Student: What are we starting from? The target is a DUF1653 domain-containing protein from Magnetococcus: MPPTTVKTGRYRHYKGGTYRVLGMVRHSEDERWMVHYLCEYDNNSAWVRPLHNWLSEPAPGILRFAPLDETMEN

The starting nanobody is: QVQLQESGGGLVQAGGSLRLSCAASGSVSSDASMGWYRQAPGKQREFVAISVYGRTGYAGSVKGRFTISRDNAKNTVYLQMNSLEPEDTAVYYCNVGWLRYDYWGQGTQVTVSA

In silico complex, binder last:
């Protein structure tokens, strides 16, 4: 069952630019969960990255990917 | 293309202060990350401070002593370093992160004597 930790929608990367999460996909060889997303500034190219990387913080208190609605509430 | 020039390093006694500056040439978005890293001899480069989207983050070892600030009109990021300790001795590097790119300065030496 796919994790619900990362919701679909738009995110801002800490180095700028916006991304759109389409959902979660599973790596067929090791079964780990990957975040499936579009890079909006790169002609909506499609990418995956491991869930743990998506959720990581490049610095304490700075999200690698911040939901745009949560960013706007602050 | 972004080019970075650090300044403000030097020799200071423990307990003293220094202010580092990093000027970026070229166009740098106000949404880019700007930050400072440092590398002591024989150690890996470590994170010091970052400024992005009006937020700041600090390594635990410098929190409360160092303050990052930026002047977007001058494309410049600053690091005010107070209460310096010999363990802060390192080459300090400026970093700008924009989209898929990272840009690095040449580094400026900070030496804190006991």
């Amino acid at each position: 069952m796919p994790p619900t930790t990362v919701k679909t929608g738009r995110y801002r990367h800490y180095k700028g630019g916006t991304y759109r999460v389409l959902g979660m996909v599973r790596h067929s060889e090791d079964e780990r969960w990957m975040v499936h997303y579009l890079c909006e500034y790169d002609n909506n190219s499609a990418w995956v990255r491991p869930l743990h990387n998506w959720l990581s913080e490049p610095a304490p208190g700075i999200l690698r990917f911040a939901p745009l609605d949560e960013t706007m509430e602050n | 293309q972004v080019q970075l020039q650090e300044s403000g390093g030097g020799l200071v006694q423990a307990g003293g202060s220094l202010r580092l500056s990093c000027a970026a040439s070229g166009s740098v978005s106000s949404d880019a990350s700007m930050g400072w890293y440092r590398q002591a001899p024989g150690k890996q480069r470590e994170f010091v401070a970052i400024s992005v989207y009006g937020r700041t983050g600090y390594a635990g070892s410098v929190k409360g002593r160092f303050t990052i600030s930026r002047d977007n009109a001058k494309n410049t990021v600053y690091l005010q370093m107070n209460s310096l300790e010999p363990e802060d001795t390192a080459v300090y590097y400026c970093n700008v992160g924009w989209l898929r790119y990272d840009y690095w300065g040449q580094g400026t030496q900070v030496t804190v004597s006991a």

Tutor: All structures and binding effects here are computed, not measured, and numbering runs sequentially along each chain. The binder's CDR3 lies against target Lys15, Gly16, Tyr41 and Asp42. CDR1 and CDR2 meet target Tyr14, with CDR2 also reaching Arg12, His13 and Ile62, while framework Phe47 rests on target Ala59.

Student: The first variant is G97D, in CDR3, where the glycine only brushes target Lys15. How does it fare?

Tutor: Predicted affinity decreases, and no reliable pose emerges. Aspartate looks like a natural partner for lysine, but this spot may need glycine's small size or flexibility.

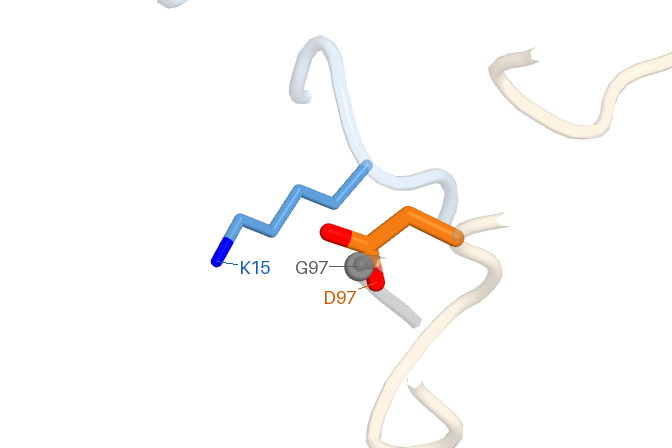
G97D beside target Lys15, with the old side chain gray, the new one orange and target residues blue. Each close-up shows one of several predicted models, with close polar atoms joined by dashes; some don't hold up in repeat predictions, and the text doesn't count them.

Student: What about L99W/R100L? Leu99 makes a backbone hydrogen bond with target Lys15 and contacts Gly16 and Tyr41. Arg100 leans on that tyrosine and forms a salt bridge with target Asp42.

Tutor: It ranks worse, with its placement uncertain. Leucine cannot form the salt bridge, and tryptophan may fit poorly, but either change could be responsible.

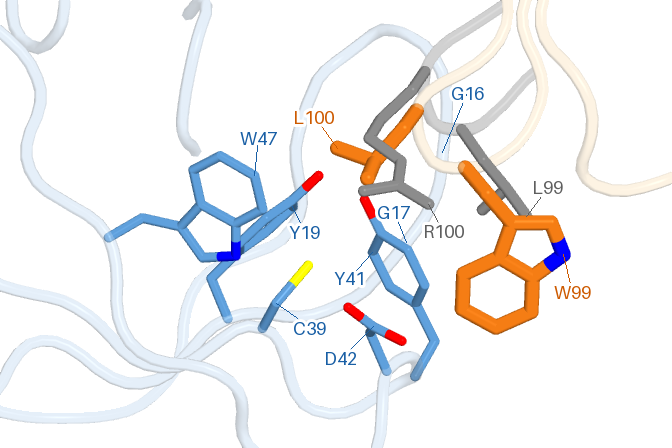
L99W/R100L with target Gly16, Tyr41 and Asp42.

Student: And W98Q, replacing the CDR3 tryptophan that lies against target Lys15 and Gly16?

Tutor: It is predicted to be tolerated, ranking about level, and is not kept. Glutamine only grazes target Lys15, while binder Val52 gains contact with target Tyr14. The large ring seems dispensable.

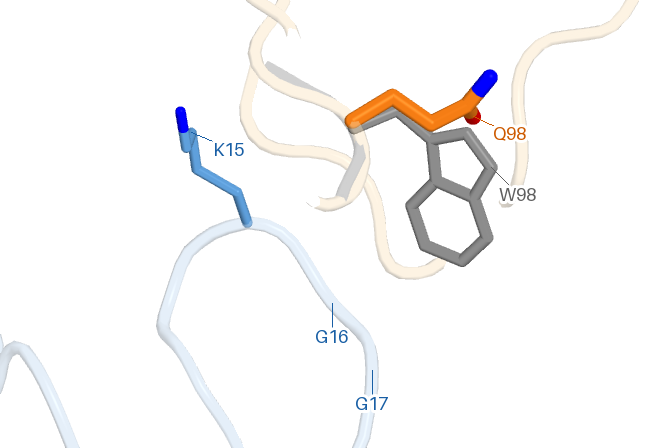
W98Q near target Lys15, Gly16 and Gly17.

Student: Suppose L99W comes alone, replacing the leucine beside target Lys15, Gly16 and Tyr41.

Tutor: Predicted affinity is lower, and the binder finds no dependable position. So this change is harmful even with Arg100 intact. Perhaps the bulky ring keeps the backbone from settling against the target.

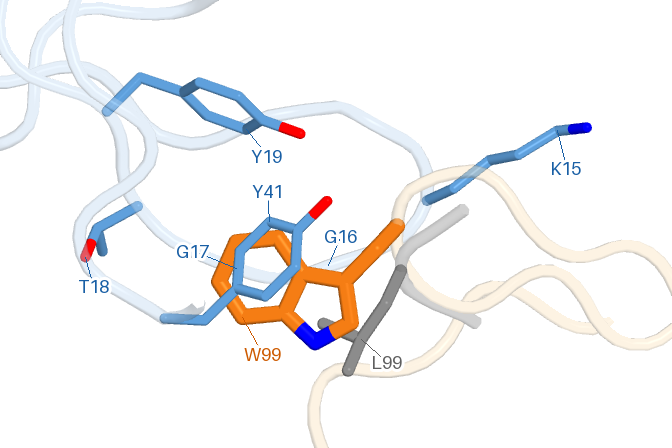
L99W among target Lys15, Gly16, Tyr19 and Tyr41.

Student: In CDR2, Ile50 sits against target Tyr14. What does I50L do?

Tutor: Predicted affinity increases, and this becomes the current lead. Leu50 keeps target Tyr14 and also reaches Pro58, Ala59 and Ile62, while binder Leu99 adds a backbone hydrogen bond to target Lys15. Leucine branches farther from the backbone than isoleucine, which probably suits this nonpolar patch.

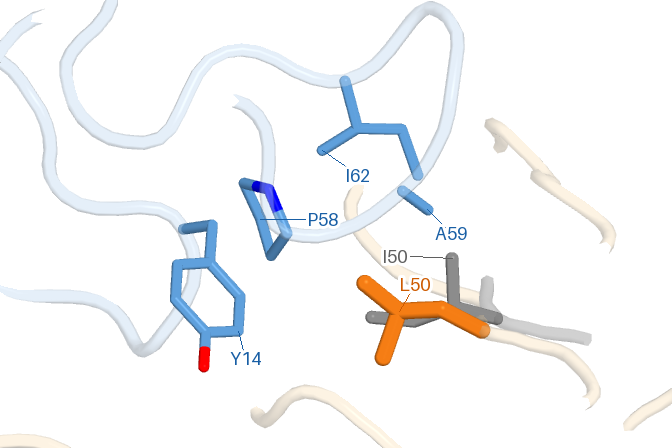
I50L with target Tyr14, Pro58, Ala59 and Ile62.

Student: On that lead, what about G57R/G97Y? Gly57 in CDR2 skims target Ala59, Pro60 and Ile62, and Gly97 skims target Lys15.

Tutor: The pair is predicted to be severely damaging, and no convincing pose results. Both changes put large side chains where there were none, so crowding is plausible at either site.

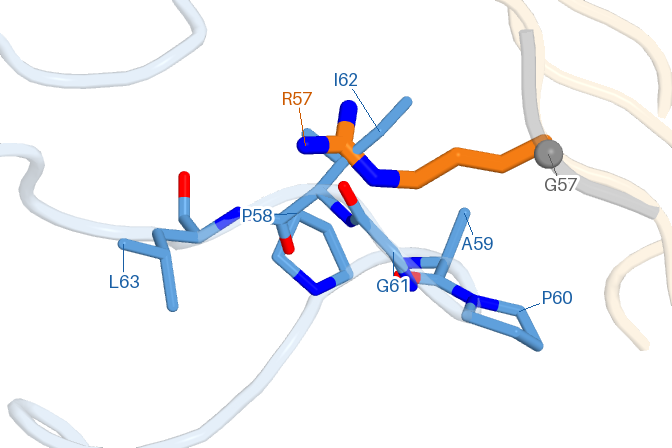
G57R, with the variant laid onto the earlier design's pose, near target Ala59, Pro60 and Ile62.

Student: Next is L99G/R100P, at the residues that engage target Lys15, Gly16, Tyr41 and Asp42.

Tutor: It ranks far worse and has no trustworthy placement. Glycine removes the packing side chain, while proline removes the charge and constrains the backbone. Together they may unsettle the loop.

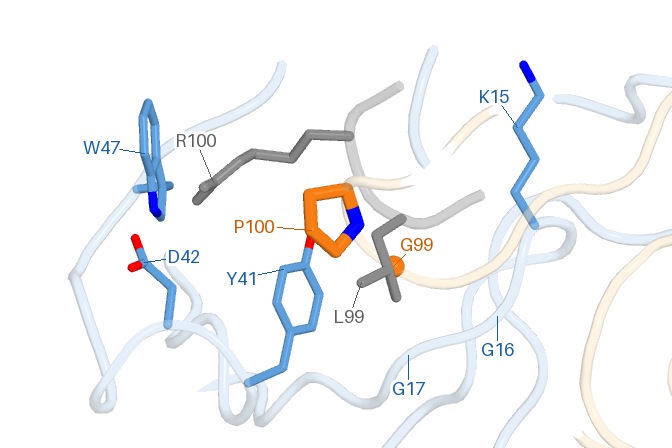
L99G/R100P facing target Lys15, Gly16, Tyr41 and Asp42.

Student: How about D31L/Y58H? Asp31 in CDR1 lightly touches target Tyr14 and Gly16, and Tyr58 in CDR2 lightly touches target Pro60.

Tutor: Predicted affinity is higher, so both changes join the current lead. Leu31 brushes target Arg12, Tyr14, Lys15 and Gly16, and His58 still just grazes target Pro60. Binder Tyr53 loses target Tyr14, and binder Leu99 loses target Gly16. These contacts don't explain the gain, and neither change can take the credit alone.

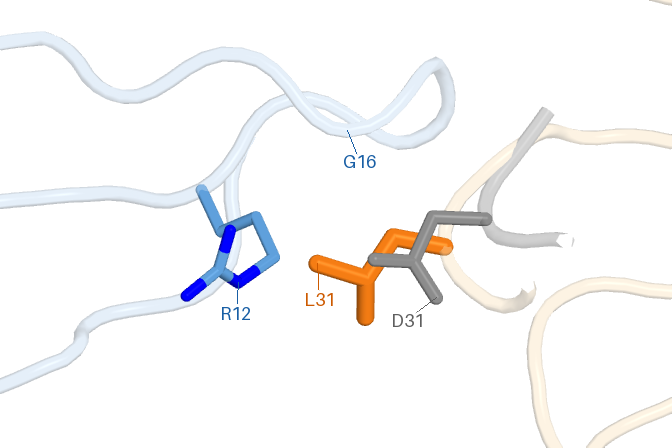
D31L near target Arg12 and Gly16.

Student: Next door in CDR1, Ala32 is only just in contact with target Lys15. What happens with A32M?

Tutor: It is predicted to impair binding. Methionine finds no lasting target contact, although binder Tyr53, Trp98 and Leu99 pick up packing against target Tyr14, Lys15 and Gly16, respectively. The cause is unclear, though the longer side chain might disturb CDR1.

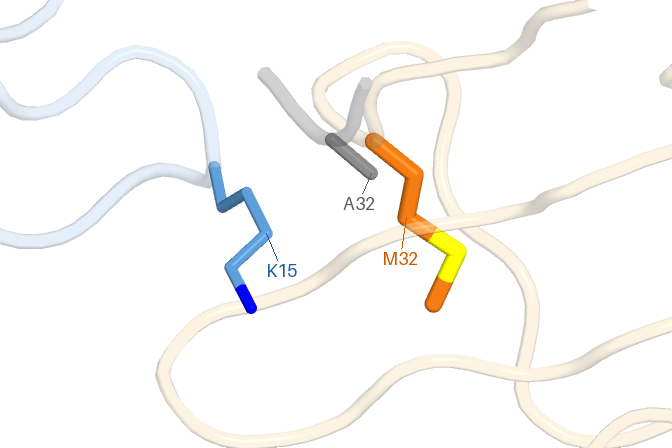
A32M beside target Lys15.

Student: And G57L/L99W? The glycine borders target Ala59, Pro60 and Ile62, and the leucine now holds target Lys15 and Tyr41.

Tutor: Predicted affinity decreases sharply, with no settled pose. L99W was already unfavorable alone, so this says little about Leu57 itself.

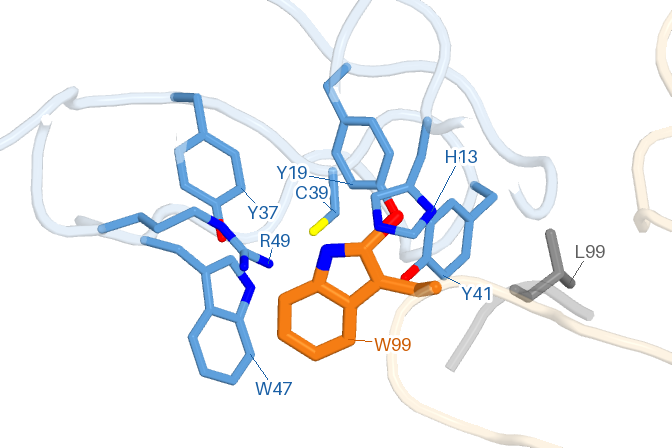
L99W among target Tyr19, Tyr41 and Trp47.

Student: Then take G57V by itself, beside the same target Ala59, Pro60 and Ile62.

Tutor: It ranks far worse. Valine does pack against all three, and binder Tyr53, Trp98 and Leu99 gain contacts, but binder Leu50 loses target Tyr14, Pro58 and Ile62. A side chain at 57 probably wedges Leu50 away from its patch, which would also fit the arginine and leucine variants.

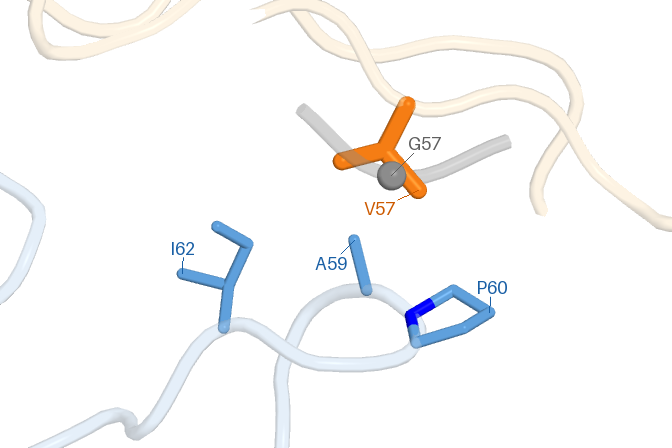
G57V against target Ala59, Pro60 and Ile62.

Student: What does G97R do at the glycine that grazes target Lys15?

Tutor: Predicted affinity is lower. Arginine lies along that lysine and binder Leu31 gains target Arg12, but binder Asp102 loses its salt bridge to Lys15, and binder Leu50 loses target Ile62. Since aspartate also ranked worse here, limited room or flexibility is a likelier explanation than charge alone.

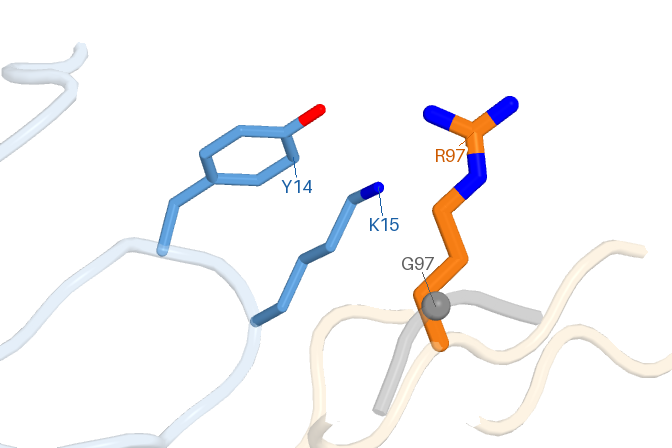
G97R beside target Tyr14 and Lys15.

Student: Now L99G alone. The leucine packs against target Tyr41, and its bond to target Lys15 uses the backbone.

Tutor: That is predicted to be highly damaging, leaving the pose unresolved. Glycine could make the same hydrogen bond in principle, so the side chain probably helps hold the loop in place.

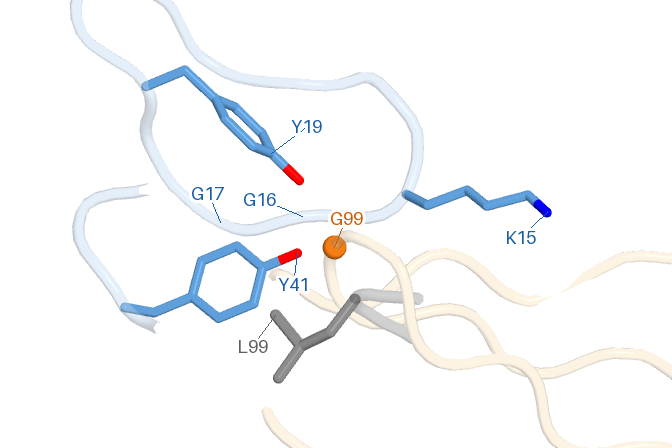
L99G with target Lys15, Gly16 and Tyr41.

Student: And L99G/R100K, changing that leucine along with the arginine paired with target Asp42?

Tutor: Predicted affinity is again far lower, without a credible pose. Lysine preserves the charge but brings no rescue. L99G suffices for such a loss, so lysine's own effect is unknown.

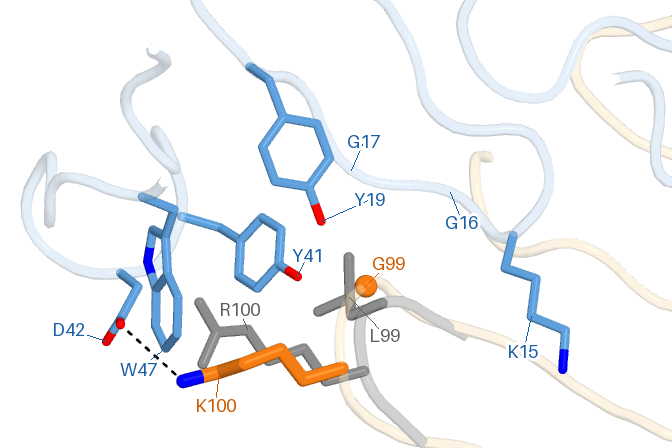
L99G/R100K near target Lys15, Tyr41 and Asp42.

Student: Back in CDR1, Ser33 rests on target Tyr14. How does S33P rank?

Tutor: Far worse. Proline contacts target Tyr14 and Lys15, and binder Leu99 regains target Gly16, so the contacts don't account for it. Proline's rigid ring and missing backbone NH may strain the binder.

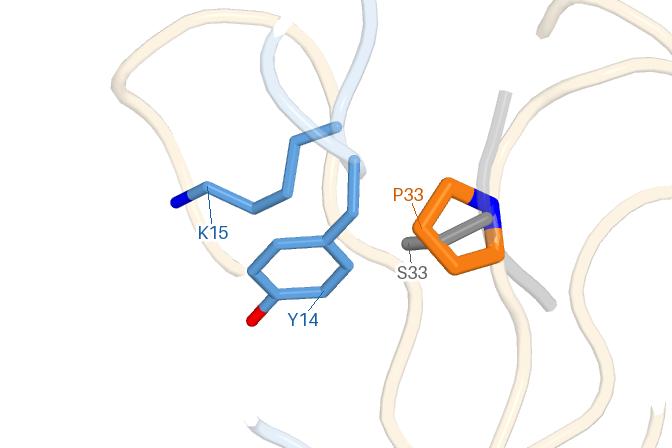
S33P against target Tyr14 and Lys15.

Student: What about L50K, where leucine meets target Tyr14, Pro58, Ala59 and Ile62?

Tutor: Predicted affinity is about unchanged, and the current lead keeps leucine. Lysine reaches the same residues, and binder Ser33 adds target Lys15. Lysine's hydrocarbon stem can presumably stand in for leucine, suggesting that reach and shape matter here.

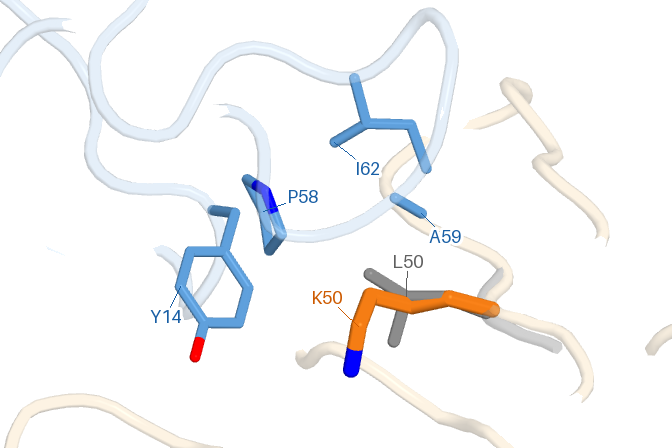
L50K with target Tyr14, Pro58, Ala59 and Ile62.

Student: Consider L99F/D102Q in CDR3. Leu99 engages target Lys15 and Tyr41, and Asp102 forms a salt bridge with that lysine.

Tutor: This is predicted to impair binding greatly. Phe99 keeps the backbone bond and contacts target Gly16, Gly17 and Tyr41, but Gln102 scarcely reaches target Lys15. Binder Tyr53 replaces Val52 against target Tyr14. The lost salt bridge is a plausible cause, though the larger ring at 99 may also contribute.

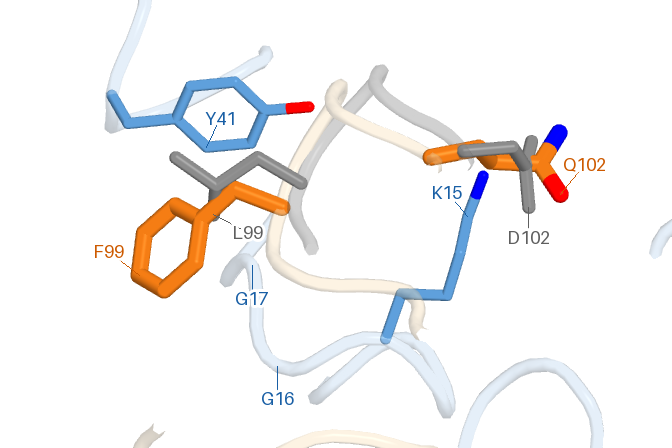
L99F/D102Q near target Lys15, Gly16, Gly17 and Tyr41.

Student: And Y53I, at the CDR2 tyrosine that now leans on target Arg12?

Tutor: It is predicted to be advantageous and becomes the current lead. Ile53 has no steady target contact, but binder Leu31 now packs against Arg12. Removing the ring may give that leucine room.

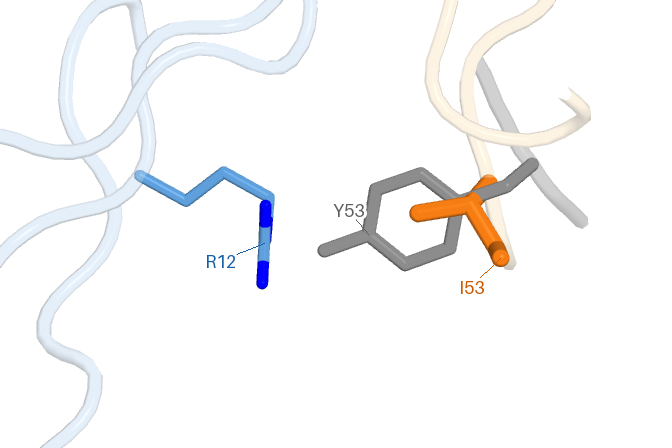
Y53I near target Arg12.

Student: Which design is best overall?

Tutor: That one, carrying D31L/I50L/Y53I/Y58H. It ranks far better than the start, and its predicted interface is moderately confident. Its sequence is: QVQLQESGGGLVQAGGSLRLSCAASGSVSSLASMGWYRQAPGKQREFVALSVIGRTGHAGSVKGRFTISRDNAKNTVYLQMNSLEPEDTAVYYCNVGWLRYDYWGQGTQVTVSA

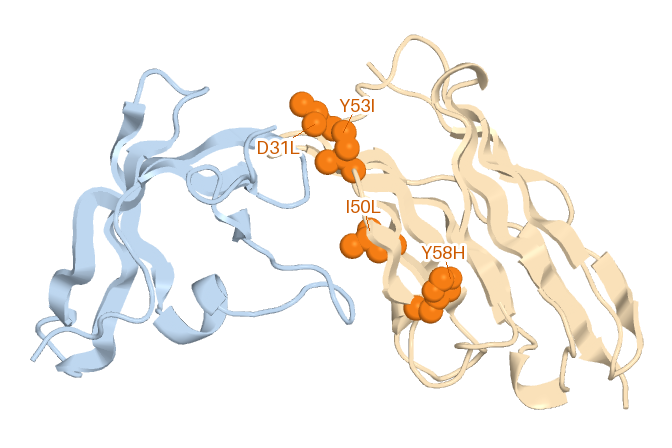
The whole final complex, with the target pale blue, the binder pale orange and side chains that differ from the start as orange spheres.

Student: So what does this target want from a binder?

Tutor: The predictions favor two main areas of contact. In CDR3, they favor leucine at 99, packed against target Tyr41 with its backbone bonded to target Lys15. Binder Arg100 pairs with target Asp42, and binder Asp102 with target Lys15. Those charges look worth keeping, though neither was changed alone. Position 98 accepts glutamine as well as tryptophan.

In the other area, they favor a side chain with leucine's reach at 50, spanning target Tyr14, Pro58, Ala59 and Ile62, and lysine also serves. Binder Ser33, Phe47, Val52 and Arg55 complete that surface. At the edge, the preferred combination is Leu31 against target Arg12, with isoleucine rather than tyrosine at 53.

They disfavor replacing the binder's glycines at 57 and 97, and putting tryptophan or glycine at 99, methionine at 32 or proline at 33. Extra contact does not ensure higher predicted affinity, especially when it displaces a neighbor that already fits.